Stepwise mutation of a minibinder against bacterial inosine-5'-monophosphate dehydrogenase

The target is a bacterial inosine-5'-monophosphate dehydrogenase, possibly a single domain of it.

Target sequence: MRIRDLMEDEVLFVYNTTSIGQMLETIIKRRINGLPVVDQDMHVVGMLTEGDIISRSEMFSREFDPMNLSNMNVTVLMTKNPITIHPDAELSQAVAIFSATKIKQLPVISDGKLVGILSRKDIIKGMLK

Starting binder sequence: MSIREFIKRLFDYLREQYREYGMTEELEELERMERAYNAGELSELYTLAVLLYAAIQLARRQQ

Predicted complex (target, then binder):
């Protein structure tokens, strides 16, 4: 069983030019648990998770300016060079990554370009078929 | 700082602001959300996004 058989190929993402305010609206409206960041060529340049937001907690101290934050680019928050997986990878490779990390979602990448997203839930759903 | 501690600080911040400005409906909504979060009914990413968005909207109102 390969990742392409399990992945969600209608993947939600934001461009590296997207504002944090727009990102927050997308997360709220779509109930997203992780959000790939791509460039204009669909190359994955980052990933946004709750951990990324926490790592920037010092931005919310005494100098916190919500309006300025809203207008900032998502690349300020994102994890660069995220862990990814190929659509031709075996299911066991995804299980190994999820077991060894606290990652909830993996961007699926072919030739550097985003082609899907894989969650732990997708693996479980596929195994029940 | 843990994700849970950061979320708690955002709840406390917004609660203080809503009380200060007499925003009683927003305060009631916030406390309902906090109970749902503490009960495990809301994801941490979604909760963070809502709280940060609320802080942004509050800042817009003050301008």
């Amino acid at each position: 069983m390969r990742i392409r058989d399990l992945m969600e190929d209608e993947v939600l993402f934001v461009y590296n030019t997207t504002s944090i305010g727009q990102m927050l609206e997308t997360i709220i409206k779509r109930r997203i648990n992780g959000l790939p960041v791509v460039d204009q060529d669909m190359h994955v340049v980052g990933m946004l998770t709750e951990g990324d937001i926490i790592s920037r907690s010092e931005m919310f101290s005494r100098e916190f300016d919500p309006m300025n934050l809203s207008n900032m680019n998502v690349t300020v928050l994102m994890t660069k060079n995220p862990i990814t997986i190929h659509p031709d990878a075996e299911l066991s490779q995804a299980v190994a990554i999820f077991s060894a990390t606290k990652i909830k979602q993996l961007p699926v990448i072919s030739d550097g370009k985003l082609v899907g997203i894989l969650s732990r839930k997708d693996i479980i759903k596929g195994m029940l078929k | 700082m843990s994700i849970r501690e950061f979320i708690k600080r955002l709840f406390d911040y917004l609660r203080e602001q809503y009380r200060e400005y007499g925003m009683t409906e927003e305060l009631e909504e916030l406390e309902r959300m906090e109970r749902a979060y503490n009960a495990g009914e809301l994801s941490e990413l979604y909760t963070l996004a809502v709280l940060l968005y609320a802080a942004i909207q509050l800042a817009r109102r003050q301008q």

All structures and binding effects described here, however plausible, are computed predictions and have not been measured.

Step 1. The L45I/L48N/I56S variant's affinity is estimated to be far lower than that of the starting sequence. In the parent's third helix, Leu45 contacts target Ile27, Asn33 and Glu50, Leu48 contacts target Glu50, Ile53 and Ile54, and Ile56 contacts target Pro66 and Ser70. The variant cannot be placed reliably on the target. Putting polar groups on largely nonpolar surface is a likely cause, although no mutation is tested alone.

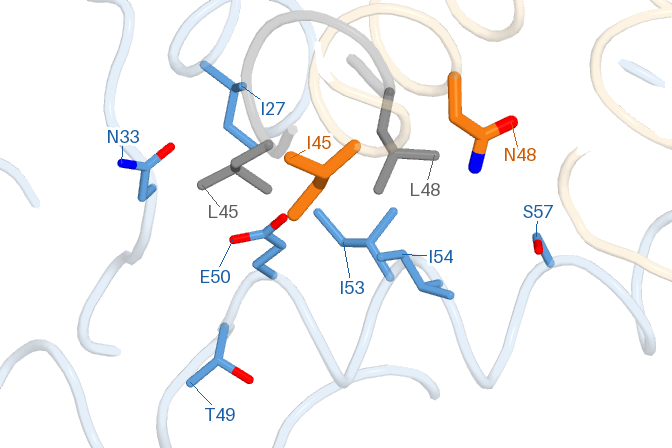
L45I and L48N near target Ile27, Asn33, Glu50, Ile53 and Ile54, with old side chains gray, new ones orange and target residues blue. Throughout, dashed lines are the polar contacts of just the one model drawn; the description keeps to bonds found in a majority of the models.

Step 2. With R60K, binding is expected to stay level with the parent sequence, which is retained. Near the end of the third helix, lysine rests against target Met67 as arginine does, presumably because both have long aliphatic stems. Binder Leu48 loses contact with target Ile54 at no evident cost.

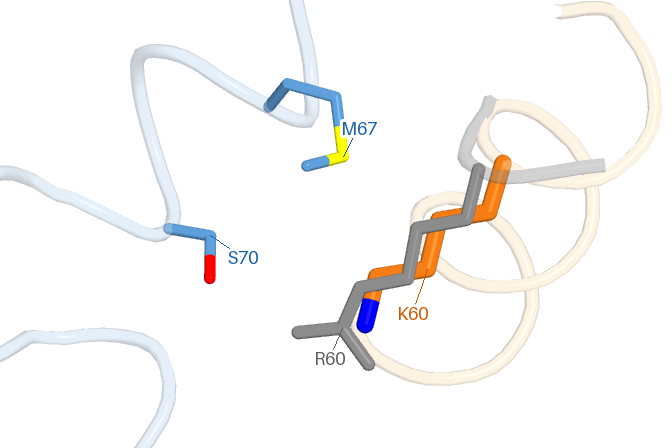
R60K with target Met67 and Ser70.

Step 3. L45G is classified as strongly affinity-enhancing in the prediction and becomes the parent sequence. Binder Leu45 lies against target Ile27, Asn33 and Glu50, whereas glycine only grazes Glu50, Ile53 and Ile54, and the binder shifts position. Binder Met1 and Phe6 gain target Ser61, and Phe6 also reaches target Phe64. Binder Ile3 leaves target Glu50, Phe6 leaves target Ile54, and binder Glu44 no longer sits beside the like-charged Glu50. Removing the leucine probably permits a better fit with less repulsion.

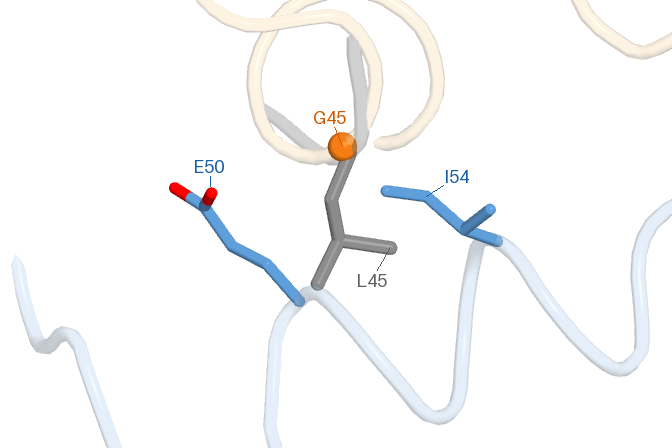
L45G with target Glu50 and Ile54, the old binder superimposed on the new pose.

Step 4. Introducing Y46H leaves predicted affinity essentially unchanged, and the mutation is not kept. Since the shift, this third-helix position only brushes target Glu50, and histidine does the same. Neither ring appears to contribute much.

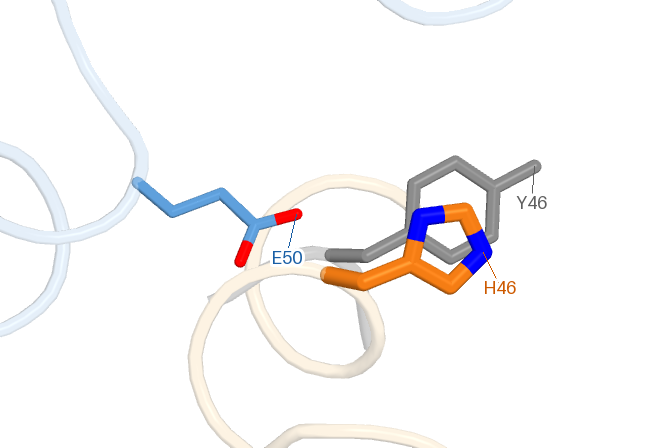
Y46H with target Glu50.

Step 5. The I3V/R9F/A49T variant's affinity is estimated to be close to that of the parent sequence, which stands. In the first helix, valine loosens the contact Ile3 makes with target Ile54, while Phe9 meets target Phe64 in place of arginine's glancing approach to target Ser61. In the third, Thr49 settles against target Ile28 and Ile53, which alanine scarcely reaches. Binder Tyr13 gains target Phe64 and binder Ile56 gains target Leu69, but binder Leu52 loses Phe64. These gains and losses may cancel.

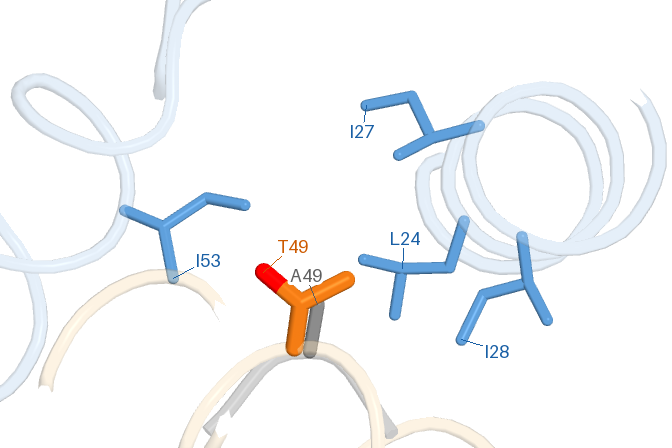
A49T with target Leu24, Ile27, Ile28 and Ile53.

Step 6. With T24K, binding is expected to match that of the parent sequence, and threonine is retained. Neither residue at this second-helix position makes a lasting contact with the target, which probably explains why the added charge is tolerated.

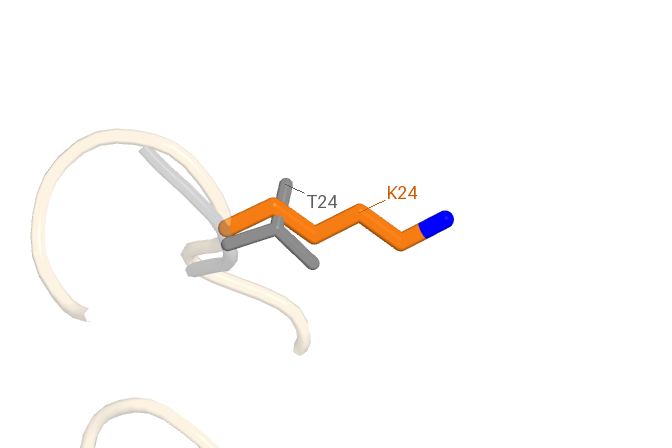
T24K, with no target residue near enough to be drawn.

Step 7. Y53M is predicted to be affinity-reducing and is discarded. Binder Tyr53, in the middle of the third helix, covers target Leu24, Glu25 and Ile28. Methionine keeps Glu25 and Ile28 but loses Leu24, suggesting that a broad, rigid ring covers this helical surface better than a flexible chain.

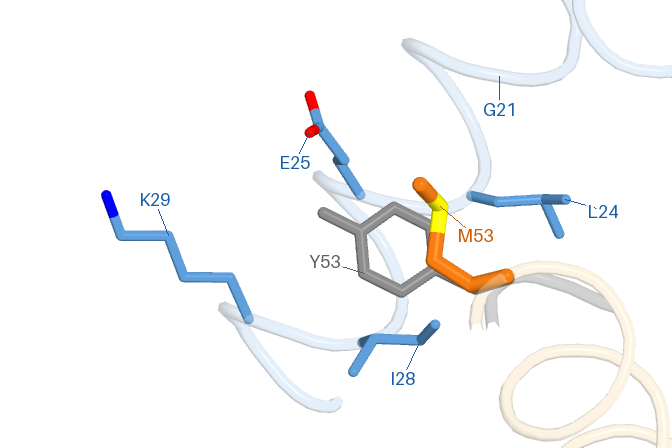
Y53M with target Gly21, Leu24, Glu25, Ile28 and Lys29.

Step 8. Introducing Y46H, V50H and R60K has little effect on predicted affinity, so the parent sequence is unchanged. Binder His46 remains marginal to target Glu50, and binder His50 takes over valine's contact with target Ile28. Lys60 keeps target Met67 but lacks the hydrogen bond that arginine now makes to target Ser70. That bond appears dispensable, unless another mutation compensates.

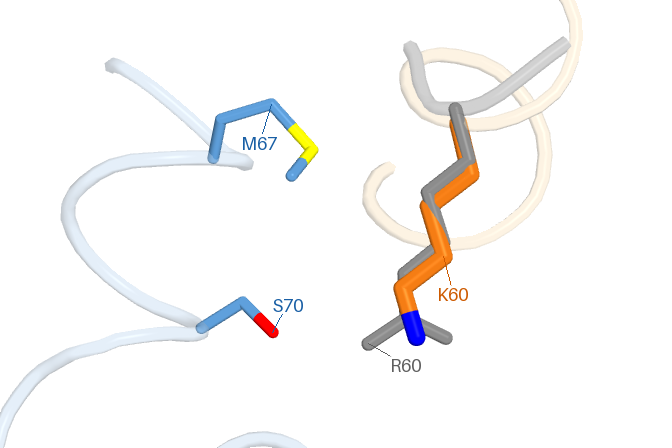
R60K with target Met67 and Ser70.

Step 9. The L10A/E44S/R60Y variant's affinity is estimated to be much lower than that of the parent sequence, and it is dropped. Binder Leu10 rests on target Phe64, which alanine cannot reach. Ser44, like glutamate, only skims target Ile54, while Tyr60 keeps target Met67 without the hydrogen bond to Ser70. Binder Met1 and Phe6 also lose target Ser61 and Phe64, respectively. Because step 8 tolerates the missing hydrogen bond, uncovering Phe64 is the likelier cause, though it is not isolated.

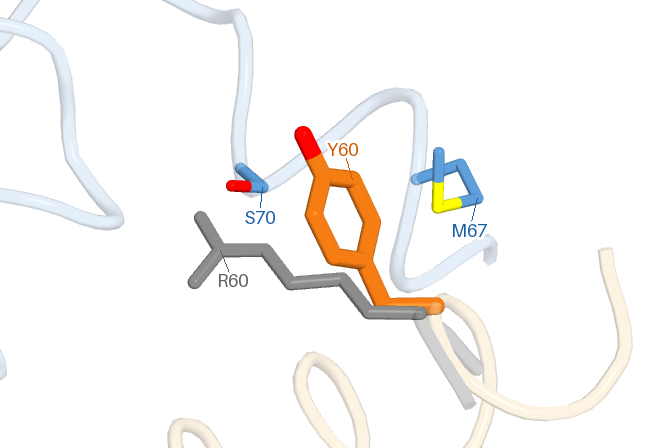
R60Y with target Met67 and Ser70.

Step 10. With R9P, L10I and A59F, binding is expected to fall sharply, and the parent sequence is retained. In the parent, Arg9 is marginal to target Ser61, Leu10 contacts target Phe64, and Ala59 fits against target Pro66 and Met67. The variant has no dependable modelled placement. Proline may disrupt the first helix, and phenylalanine may be too large for alanine's site, but the effects cannot be separated.

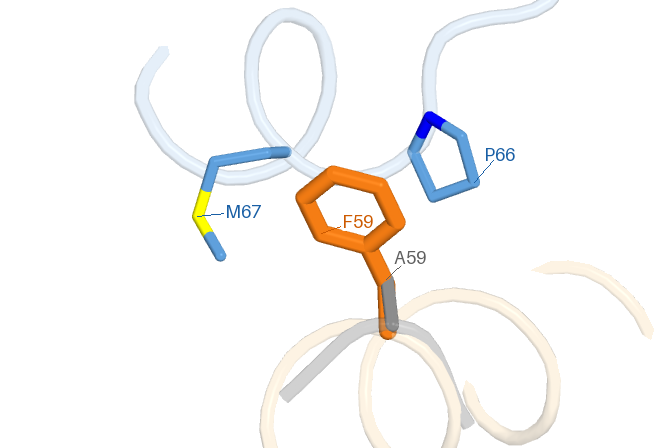
A59F with target Pro66 and Met67.

Step 11. R61K is classified as affinity-neutral in the prediction and is not carried forward. Neither side chain at this position near the binder's C-terminus engages the target steadily, and the charge is conserved.

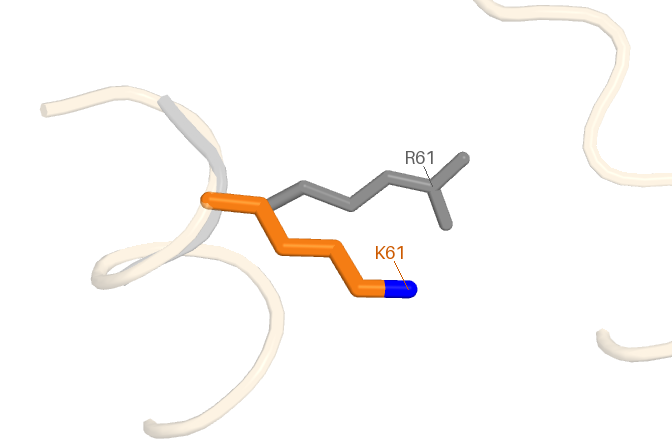
R61K, with no target residue within drawing range.

Step 12. Introducing S43D, L48A and Y53L greatly decreases predicted affinity, and the variant is set aside. In the loop before the third helix, Ser43 hydrogen-bonds to target Glu50, whereas aspartate brings a like charge beside it. Ala48 loses leucine's contact with target Ile53, although binder Leu53 still touches target Leu24, Glu25 and Ile28. Binder Phe6 loses target Ser61 and Phe64. New contacts from binder Tyr13 to target Phe64 and binder Ala49 to target Ile28, plus a salt bridge from binder Arg60 to target Glu25, do not compensate. Repulsion and lost packing may both contribute.

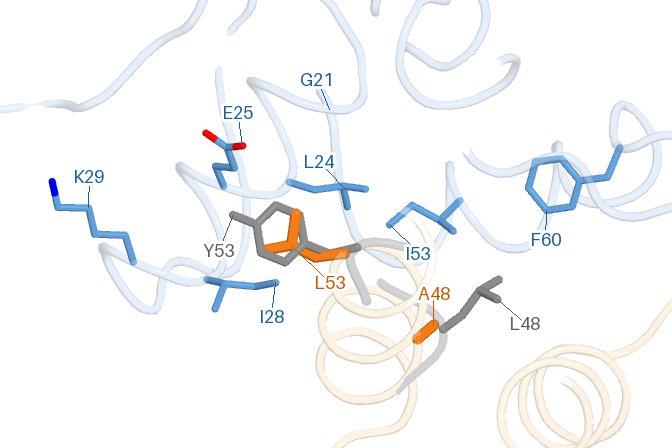
Y53L and L48A with target Gly21, Leu24, Glu25, Ile28, Lys29, Ile53 and Phe60.

Step 13. The L10F/E44P/A55M variant's affinity is estimated to be lower than that of the parent sequence, which stands. The mutated binder positions keep their partners: Phe10 meets target Phe64, Met55 meets target Phe64 and Pro66, and Pro44 remains marginal to target Ile54. Binder Phe6 exchanges target Phe64 for Ser57, and binder Tyr46 gains target Arg31, while binder Met1 and Leu52 lose target Ser61 and Leu69, respectively. Added bulk around Phe64 may displace neighboring residues, although the proline could also matter.

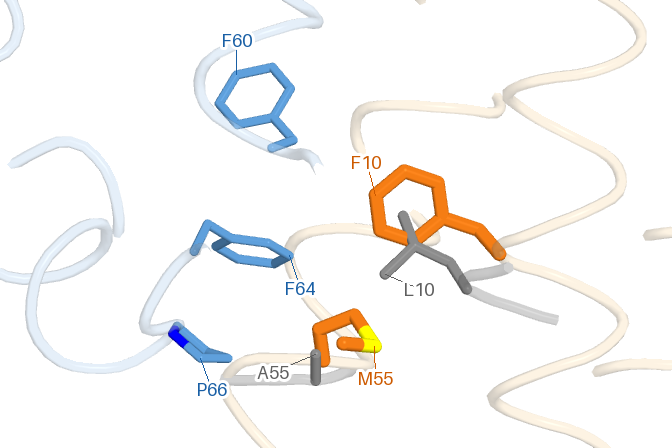
A55M and L10F with target Phe60, Phe64 and Pro66.

Step 14. With Y53A, binding is expected to decrease relative to the parent sequence, so tyrosine stays. Alanine gives up target Glu25 and scarcely reaches target Leu24 and Ile28. A new salt bridge between binder Arg60 and target Glu25 does not offset this. Together with step 7, the result suggests that the ring's coverage of this patch matters.

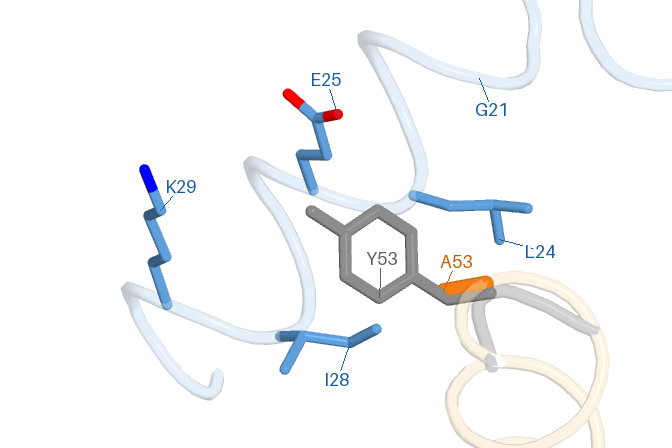
Y53A with target Gly21, Leu24, Glu25, Ile28 and Lys29.

Step 15. F6M is predicted to be strongly affinity-reducing and is discarded. Binder Phe6, in the first helix, lies against target Phe60, Ser61 and Phe64. Methionine touches target Ser57 and Ser61 but neither phenylalanine. This single mutation suggests that ring-to-ring packing is central here and that a nonpolar side chain alone is insufficient.

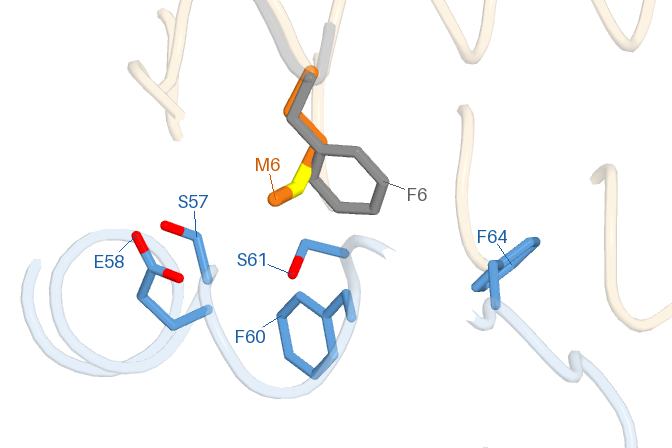
F6M with target Ser57, Glu58, Phe60, Ser61 and Phe64.

Step 16. Introducing I3V, A49T and V50H increases predicted affinity, and the variant becomes the parent sequence. Binder Val3 keeps target Ile54, and binder His50 keeps target Ile28. Binder Thr49 firms up alanine's faint contacts with target Ile28 and Ile53. Binder Tyr46 gains a backbone hydrogen bond with target Glu50, while binder Ser43 loses its bond to that residue and binder Ala55 loses target Pro66. Closer packing is a plausible explanation, but each mutation also occurs in a neutral combination (steps 5 and 8), so none can be credited individually.

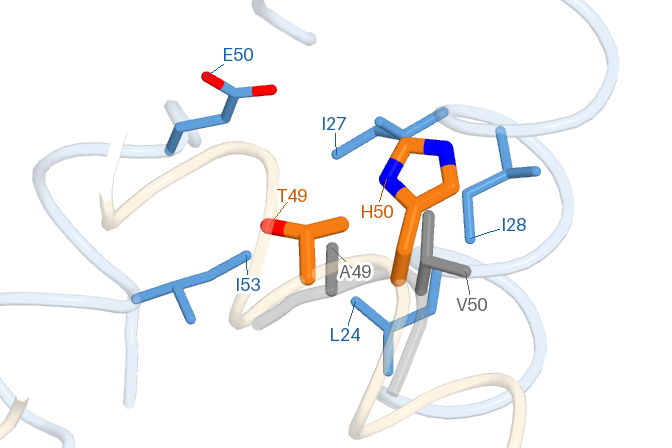
A49T and V50H with target Leu24, Ile27, Ile28, Glu50 and Ile53.

The best design overall carries L45G from step 3 and I3V, A49T and V50H from step 16. Its interface is modelled with confidence, and its predicted affinity is far higher than that of the starting sequence.

Final binder sequence: MSVREFIKRLFDYLREQYREYGMTEELEELERMERAYNAGELSEGYTLTHLLYAAIQLARRQQ

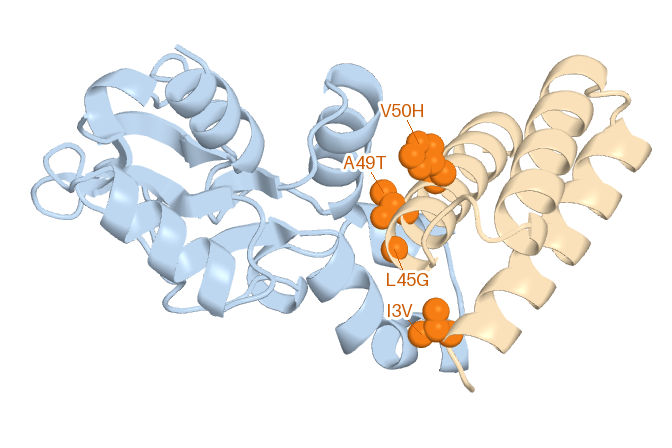
The final complex, with the target pale blue, the binder pale orange and side chains that differ from the start shown as orange spheres.

For this target, the predictions favor a mostly nonpolar face formed by the binder's first and third helices. Single mutations give the clearest support to an aromatic ring at binder position 6 against target Phe60 and Phe64, a broad ring such as tyrosine at position 53 over target Leu24, Glu25 and Ile28, and glycine rather than leucine at position 45.

With less direct evidence, they favor medium aliphatic residues at binder position 10 against target Phe64, position 48 against target Ile53, position 52 against target Phe60, Phe64 and Leu69, and position 56 against target Pro66. Alanine appears to suit binder positions 55 and 59, and Val3, Thr49 and His50 are favored as a set. The binder tolerates lysine at positions 24, 60 and 61 and histidine at 46.

Judging from combined mutations, the predictions disfavor negative charge beside target Glu50, small or polar replacements for the interface leucines and Ile56, extra bulk around target Phe64 and Pro66, and proline within the first helix.